# Mutations in a minibinder against an IS110 family transposase

The target was an IS110 family transposase from Rhodobacterales, possibly a single domain of it.

Target sequence: MKDTIGIDISKDKLDAYWLAKEEHKQFSNDKKGVKALALWAATTGVSRVIFESTGIYHRCVETGLAQHAIGFSRVNPRQARRFGEGAGQLAKTDRVDAVMLAKWGRYYS

Starting binder sequence: DEEWEKFKKEFLDDDDDSENTAIIIAFIREYSKIKRALKEGGDFEKAKERFRKFVKKNGEEELFYEYIGKAKNAKEFKKNFIKFLKELLKRR

Backbone model:
């Protein structure tokens, strides 16, 4: 099984979940927070970091991860939503959380 | 562990978003892969040589020999790697 980090990206926050250790961490969605995320991801040894490619809020994360050569996968919002529904995620919310993204990455990335 | 936490604090407090910052993270990522390989029964000298090649590719072979090259086991490798990182952080 691949080890992954899923990231739930919002305007101001990055909520990260490290699948193998079941560890949550939160970082600011800015240059400083992405640096901290990249450092943490580097120390975990995970094969990939997974996040949704929706809206404009993922740009800082994507740029920072690429700059630091941290492997990542962007998930199509429709694919993420369909996976979450199959895993029993409540249909009321359109967002797929960091836990679900990390689980998606275990199977598809 | 105390030396590692001190390094992390200094690294994150540094406002410099330079190429040096990116290479430090790349070295940490490579070290994490090597640490995993050693835990899985990998050969220490092969792991050290793999790290030397990565460091040379990134222009720091001289610093490798000064610190990490002297390490005789995984415990020394970790200690010397942290010293290697601290030196890189100072050299901006």
């Amino acid at each position: 099984m691949k080890d992954t980090i899923g990231i739930d990206i919002s305007k101001d926050k990055l909520d990260a979940y490290w699948l193998a250790k079941e560890e949550h961490k939160q970082f600011s969605n800015d240059k400083k927070g992405v640096k901290a995320l990249a450092l943490w991801a580097a120390t975990t040894g995970v094969s990939r970091v997974i996040f949704e490619s929706t809206g404009i809020y993922h740009r800082c994360v994507e740029t920072g991860l690429a700059q630091h050569a941290i492997g990542f996968s962007r998930v199509n919002p429709r694919q993420a939503r369909r996976f979450g529904e199959g895993a029993g995620q409540l249909a009321k919310t359109d967002r797929v959380d960091a836990v679900m993204l990390a689980k998606w990455g275990r199977y598809y990335s | 562990d105390e030396e590692w936490e001190k390094f992390k604090k200094e690294f994150l407090d540094d406002d410099d978003d330079s190429e040096n910052t990116a290479i430090i993270i790349a070295f940490i990522r490579e070290y994490s892969k090597i640490k995993r390989a050693l835990k899985e029964g990998g050969d220490f000298e092969k792991a050290k040589e793999r790290f030397r090649k990565f460091v040379k590719k990134n222009g720091e072979e001289e610093l490798f020999y000064e610190y990490i090259g002297k390490a005789k086991n995984a415990k020394e490798f970790k200690k010397n790697f942290i010293k290697f990182l601290k030196e890189l952080l100072k050299r901006r």

All structures and binding effects here were computed rather than measured, and they may be mistaken.

## Round 1: S32D

With S32D in place, the binder was predicted to bind less well than the starting design, which remained the reference for comparison. Ser32, in the binder's second helix, had hydrogen-bonded to the backbone of target Ala42. Aspartate only grazed the target from Ala42 to Gly45, and binder Ile28 lost contact with target Thr43. Backbone carbonyls at the end of a helix favor hydrogen-bond donors, so a carboxylate was probably a poor match.

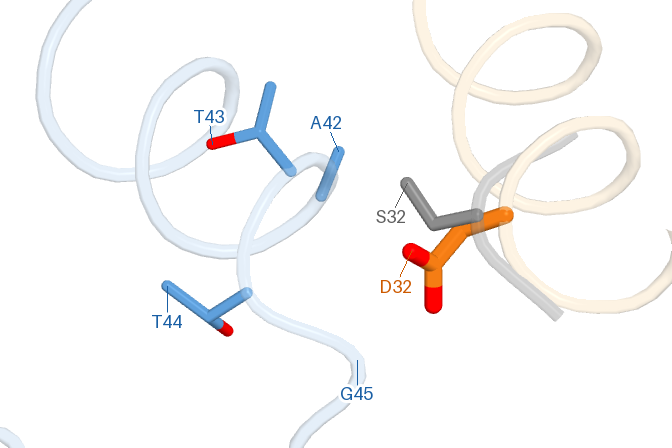
S32D near target Ala42, Thr43, Thr44 and Gly45, with the old side chain in gray, the new one in orange and target residues in blue. Here and below, any dashes link polar atoms that lie close in one sampled model; a bond that most other predictions lack is treated as absent in the text.

## Round 2: K8M

Following K8M, the modelled complex was about equally stable, and the reference was kept. Methionine, in the binder's first helix, lay against target Leu39 as lysine had, suggesting that this contact needed no charge. Binder Trp4 lost its contact with target Thr43 at no evident cost.

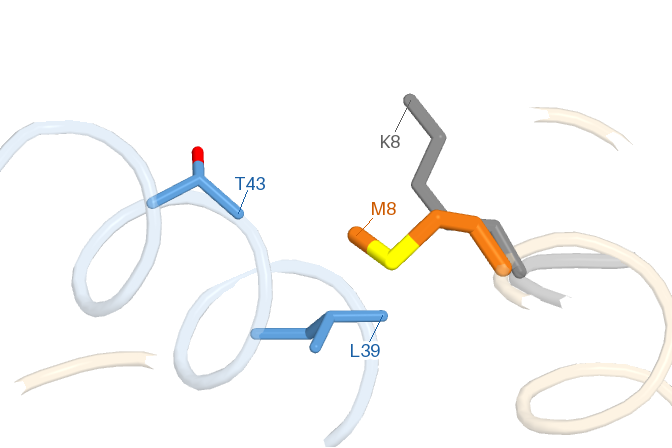
K8M with target Leu39 and Thr43.

## Round 3: I28L and R29H

I28L and R29H together were predicted to destabilize binding and were discarded. In the second helix, Leu28 kept isoleucine's contacts with target Ala42 and Thr43. Arg29 had touched target Ala42 and Ala69, bonding to the latter's backbone; histidine kept Ala42, reached Gly45 and Ile70, and bonded to the Val46 backbone instead. Binder Asp16, Lys33 and Arg36 gained contacts, although Arg36 lost its hydrogen bond to target Gly45. The contacts did not single out either mutation as the cause.

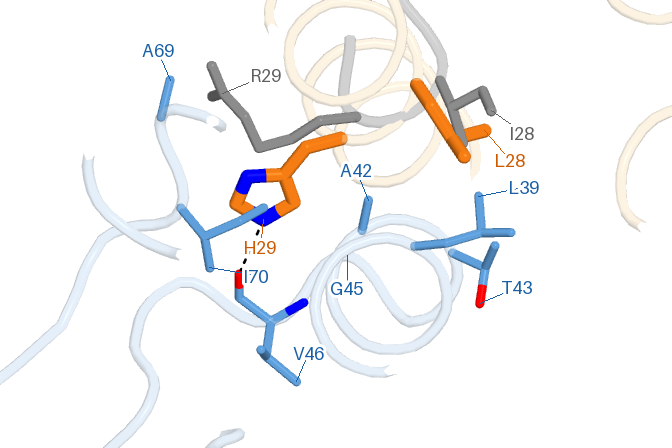
I28L and R29H with target residues including Ala42, Thr43, Val46 and Ala69.

## Round 4: K8Q and R29G

Introduced into the reference, K8Q and R29G boosted predicted binding, and this variant became the new reference. Gln8 still rested on target Leu39, whereas Gly29 gave up arginine's interactions with target Ala69 and scarcely reached Ala42. Binder Lys33 gained contact with target Gly45 and binder Arg36 with target Asp3, while Trp4 again drew away from target Thr43. Removing a bulky side chain may have let the second helix settle differently, but neither mutation was tested alone.

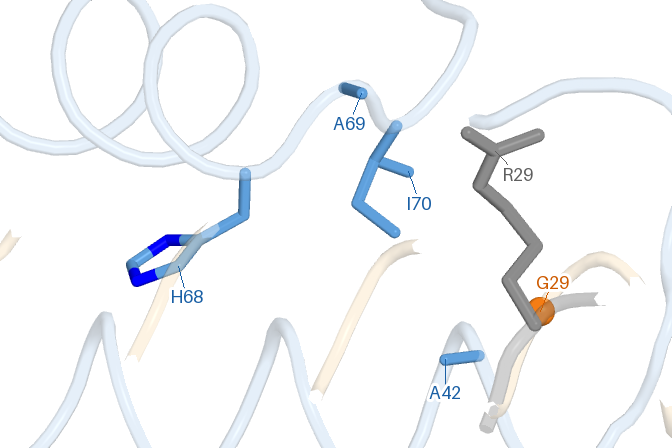
R29G with target Ala42, His68, Ala69 and Ile70.

## Round 5: L12E and R36Q

With L12E and R36Q, the modelled association deteriorated, and both were dropped. Leu12, in the first helix, had covered target Lys35, Ala36 and Leu39; glutamate retained only Leu39. Arg36, in the second helix, had formed a salt bridge with target Asp3 and hydrogen bonds to the Thr44 and Gly45 backbone, whereas glutamine made no lasting contact. Binder Lys33 also left target Gly45. Either the charge on a largely nonpolar patch or the lost polar bonds could have been responsible.

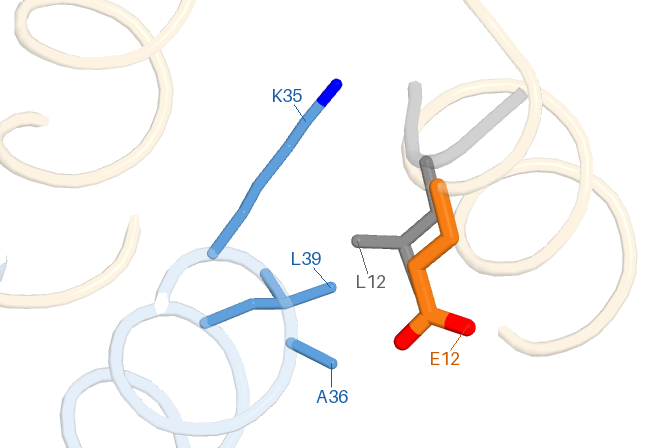
L12E with target Lys35, Ala36 and Leu39.

## Round 6: S32N

Carrying S32N, the binder was expected to bind about as well as before, so Ser32 stayed. In this reference, serine bonded to the backbone of both target Ala42 and Thr43. Asparagine kept the Ala42 bond and still touched Thr43, which binder Trp4 also regained. Unlike the similarly sized aspartate, asparagine can donate hydrogen bonds, which may explain why it was tolerated.

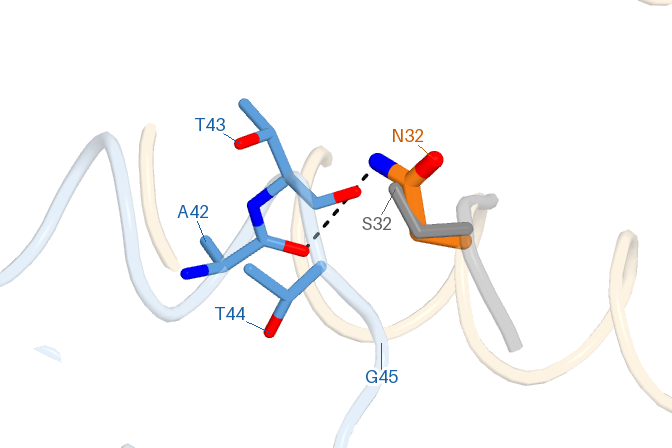
S32N with target Ala42, Thr43, Thr44 and Gly45.

## Round 7: S18Q

After S18Q, the computed stability of the complex was essentially unchanged, and the mutation was not adopted. Ser18, in a binder loop, had no persistent target contact. Glutamine just reached target Lys31, while binder Asp17 lost its salt bridge to that lysine. This ion pair therefore seemed to contribute little, as is common at exposed sites.

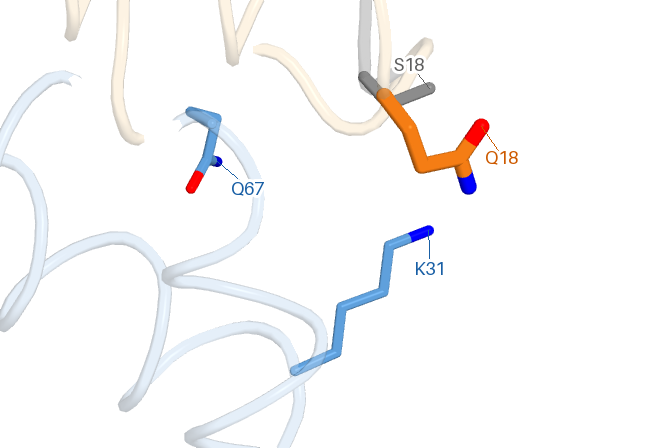
S18Q with target Lys31 and Gln67.

## Round 8: L12M and K33R

The pair L12M and K33R was predicted to be neutral for binding, leaving the reference as it was. Met12 covered target Lys35, Ala36 and Leu39 just as leucine had, and Arg33, in the second helix, lay against target Gly45 like lysine. Both substitutions preserved the chemistry of their sites, one hydrophobic and the other long and cationic.

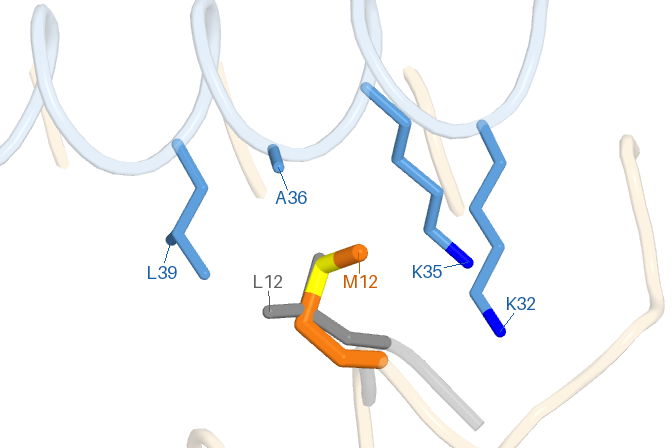
L12M with target Lys32, Lys35, Ala36 and Leu39.

## Round 9: A22G

Placed in the reference, A22G made no appreciable difference to predicted binding and was set aside. Alanine and glycine at this second-helix position both merely skimmed target Gln67 and His68, so the methyl group apparently added little.

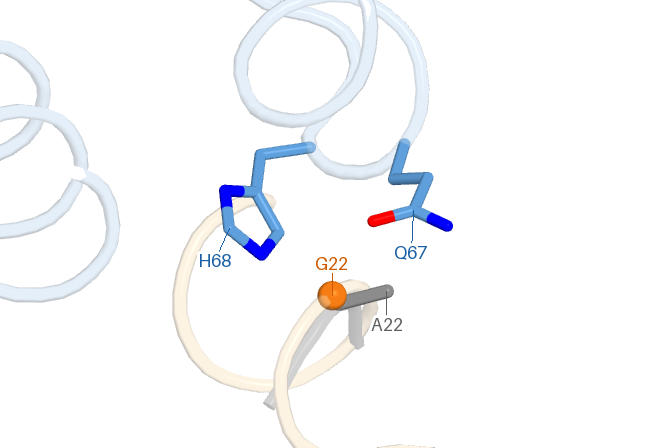
A22G with target Gln67 and His68.

## Round 10: A26R

With A26R, the modelled association improved, and the mutation was carried forward. Ala26, one helical turn beyond position 22, had hardly reached target His68 and Ala69. Arginine lay against both and hydrogen-bonded to the backbone of target Gln67. Its length probably let it span the gap and deliver a donor to the end of this target helix.

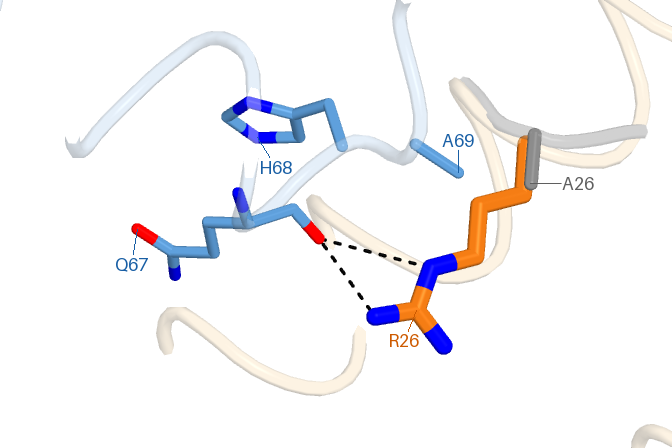
A26R with target Gln67, His68 and Ala69.

## Round 11: W4L and R26S

With W4L and R26S in place, the binder was expected to bind less well, and the reference was retained. Trp4, in the first helix, had only brushed target Thr43, and leucine made no consistent contact. Ser26 bonded to the backbone of target His68 but lost arginine's bond to Gln67 and its packing against His68 and Ala69. The shorter side chain at position 26 was the likelier cause, although W4L could not be excluded.

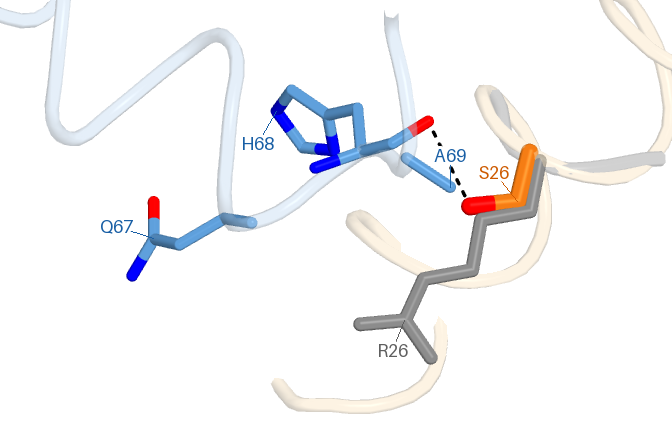
R26S with target Gln67, His68 and Ala69.

## Round 12: L12Y and S32L

Following L12Y and S32L, the complex was predicted to be far less stable, and both were rejected. The binder could no longer be placed reliably on the target, so its new contacts were unknown. Tyrosine may have been too large for the patch at target Lys35, Ala36 and Leu39, and leucine could not reproduce serine's hydrogen bonds to target Ala42 and Thr43. Their separate effects were unresolved.

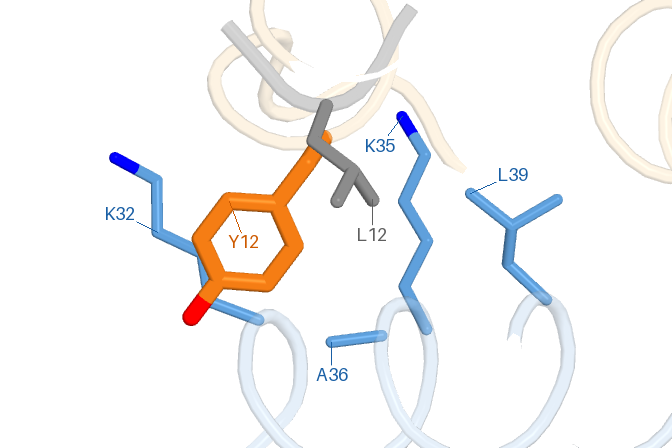
L12Y with target Lys32, Lys35, Ala36 and Leu39.

## Round 13: D14E

D14E was computed to be neutral for binding and was not kept. Asp14, in the loop after the binder's first helix, had hydrogen-bonded through its backbone to target Lys35, which glutamate approached only marginally. That bond appeared dispensable.

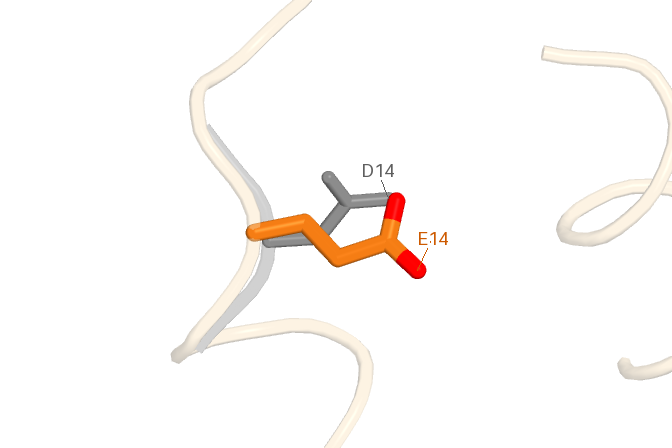
D14E, with no target residue near enough to be drawn.

## Round 14: A22S

Added to the reference, A22S strengthened predicted binding and was carried forward. Where alanine had made only glancing contact, serine hydrogen-bonded to target His68 and to the backbone of target Gln67. Since removing the methyl group had changed little, the gain probably came from the hydroxyl, a small polar group within reach of both partners.

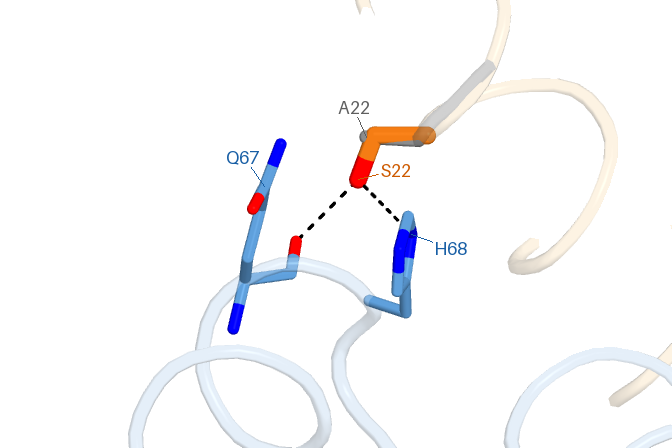
A22S with target Gln67 and His68.

## Round 15: K33Q

With K33Q, the modelled association held, and Lys33 was retained. Lysine had rested against target Gly45, whereas glutamine hydrogen-bonded to its backbone. One modest interaction seemingly replaced another, and a positive charge did not appear necessary.

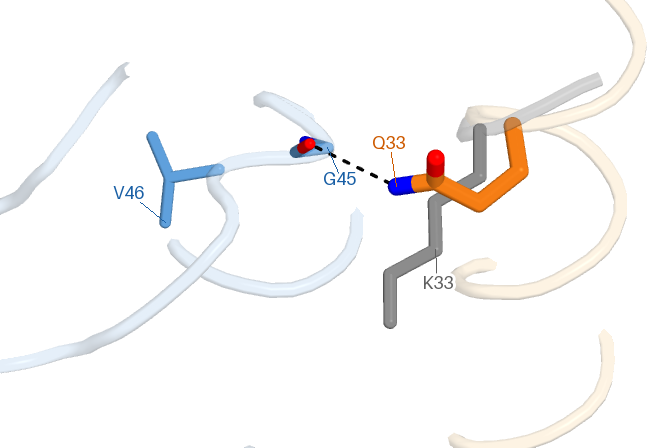
K33Q with target Gly45 and Val46.

## Round 16: I68V

Bearing I68V, the binder was predicted to bind much as before, and the reference stood. Neither isoleucine nor valine at this position in the binder's fourth helix engaged the target, consistent with the lack of effect.

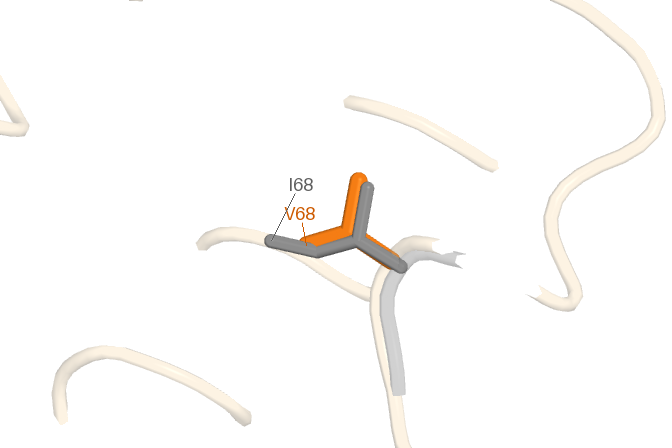
I68V, with no target residue close enough to be shown.

## Round 17: R26F and S32N

After R26F and S32N, the modelled complex was much less stable, and the pair was discarded. Phe26 kept contact with target Ala69 but could not make arginine's hydrogen bond to Gln67. Asn32 touched target Thr43 but made neither of serine's backbone bonds. Binder Ile28 also lost target Thr43, and binder Arg36 no longer lay against target Asp3. Because S32N alone had been neutral in an earlier reference, the loss pointed to R26F or to the combination.

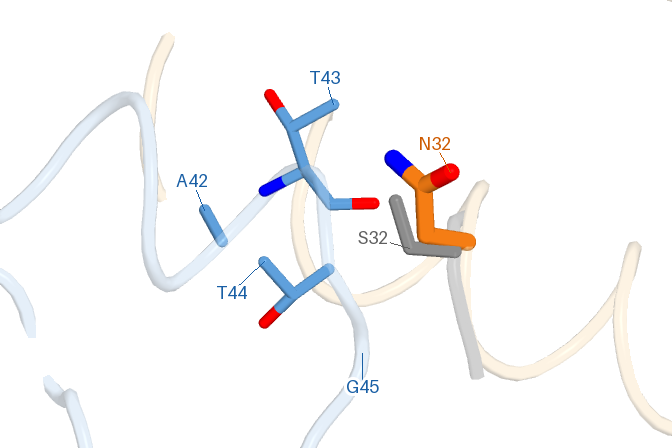
S32N, made alongside R26F, with target Ala42, Thr43, Thr44 and Gly45.

## Round 18: R36K

R36K was predicted to be neutral for binding and was not adopted. Lysine only grazed target Asp3, giving up arginine's salt bridge and its bonds to the Thr44 and Gly45 backbone. Binder Ser22 also lost its bond to target Gln67. The contacts did not explain why these losses cost so little, but the result cautioned against blaming the lost Arg36 bonds for round 5.

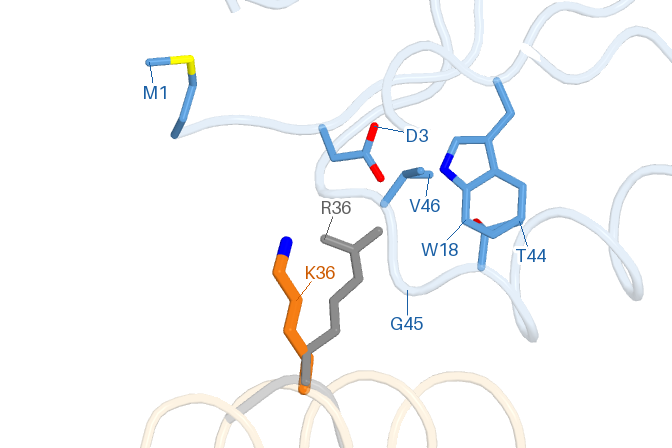
R36K with target residues including Asp3, Thr44 and Gly45.

## The resulting design

The best design was the reference established in round 14, carrying K8Q, A22S, A26R and R29G. It was predicted to bind far better than the starting design, with a confidently modelled interface.

Final binder sequence: DEEWEKFQKEFLDDDDDSENTSIIIRFIGEYSKIKRALKEGGDFEKAKERFRKFVKKNGEEELFYEYIGKAKNAKEFKKNFIKFLKELLKRR

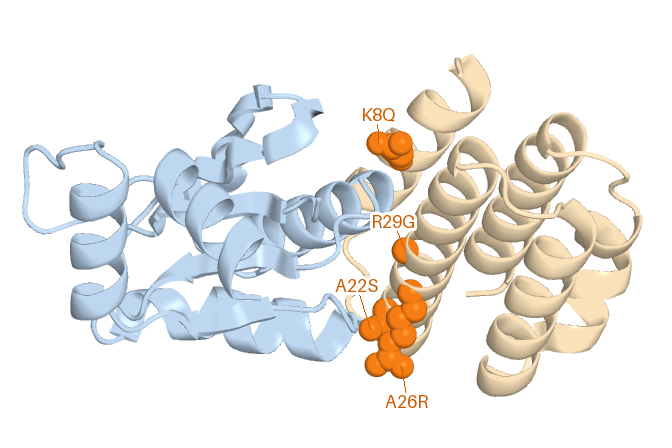
The whole final complex, with the target in pale blue, the binder in pale orange and side chains differing from the start as orange spheres.

## What the predictions favored

The modelled interface rested on nonpolar contacts along the target helix from Lys35 to Thr43, supplied largely by binder Phe11, Leu12, Ile25 and Ile28, although Phe11 and Ile25 were never varied. At binder position 12, the predictions favored leucine or methionine; glutamate and tyrosine appeared only in paired mutations that fared worse.

The clearest predicted gains from single mutations came from hydrogen-bond donors facing target Gln67 and His68: a small serine at binder position 22 and a long arginine at 26. Variants with serine or phenylalanine at 26, each carrying a second mutation, were disfavored. Binder position 32 called for a small, neutral donor to the target backbone at Ala42 and Thr43, with serine the safest choice. The predictions argued against aspartate there and, less directly, against leucine.

Glycine at binder position 29 was favored together with glutamine at 8, while histidine at 29 with leucine at 28 was not. Binder positions 8, 14, 18, 33 and 68 tolerated the substitutions examined, and 36 accepted lysine. Overall, the predictions favored preserving the nonpolar contacts and offering donors of suitable length to the backbone at the ends of the target's helices.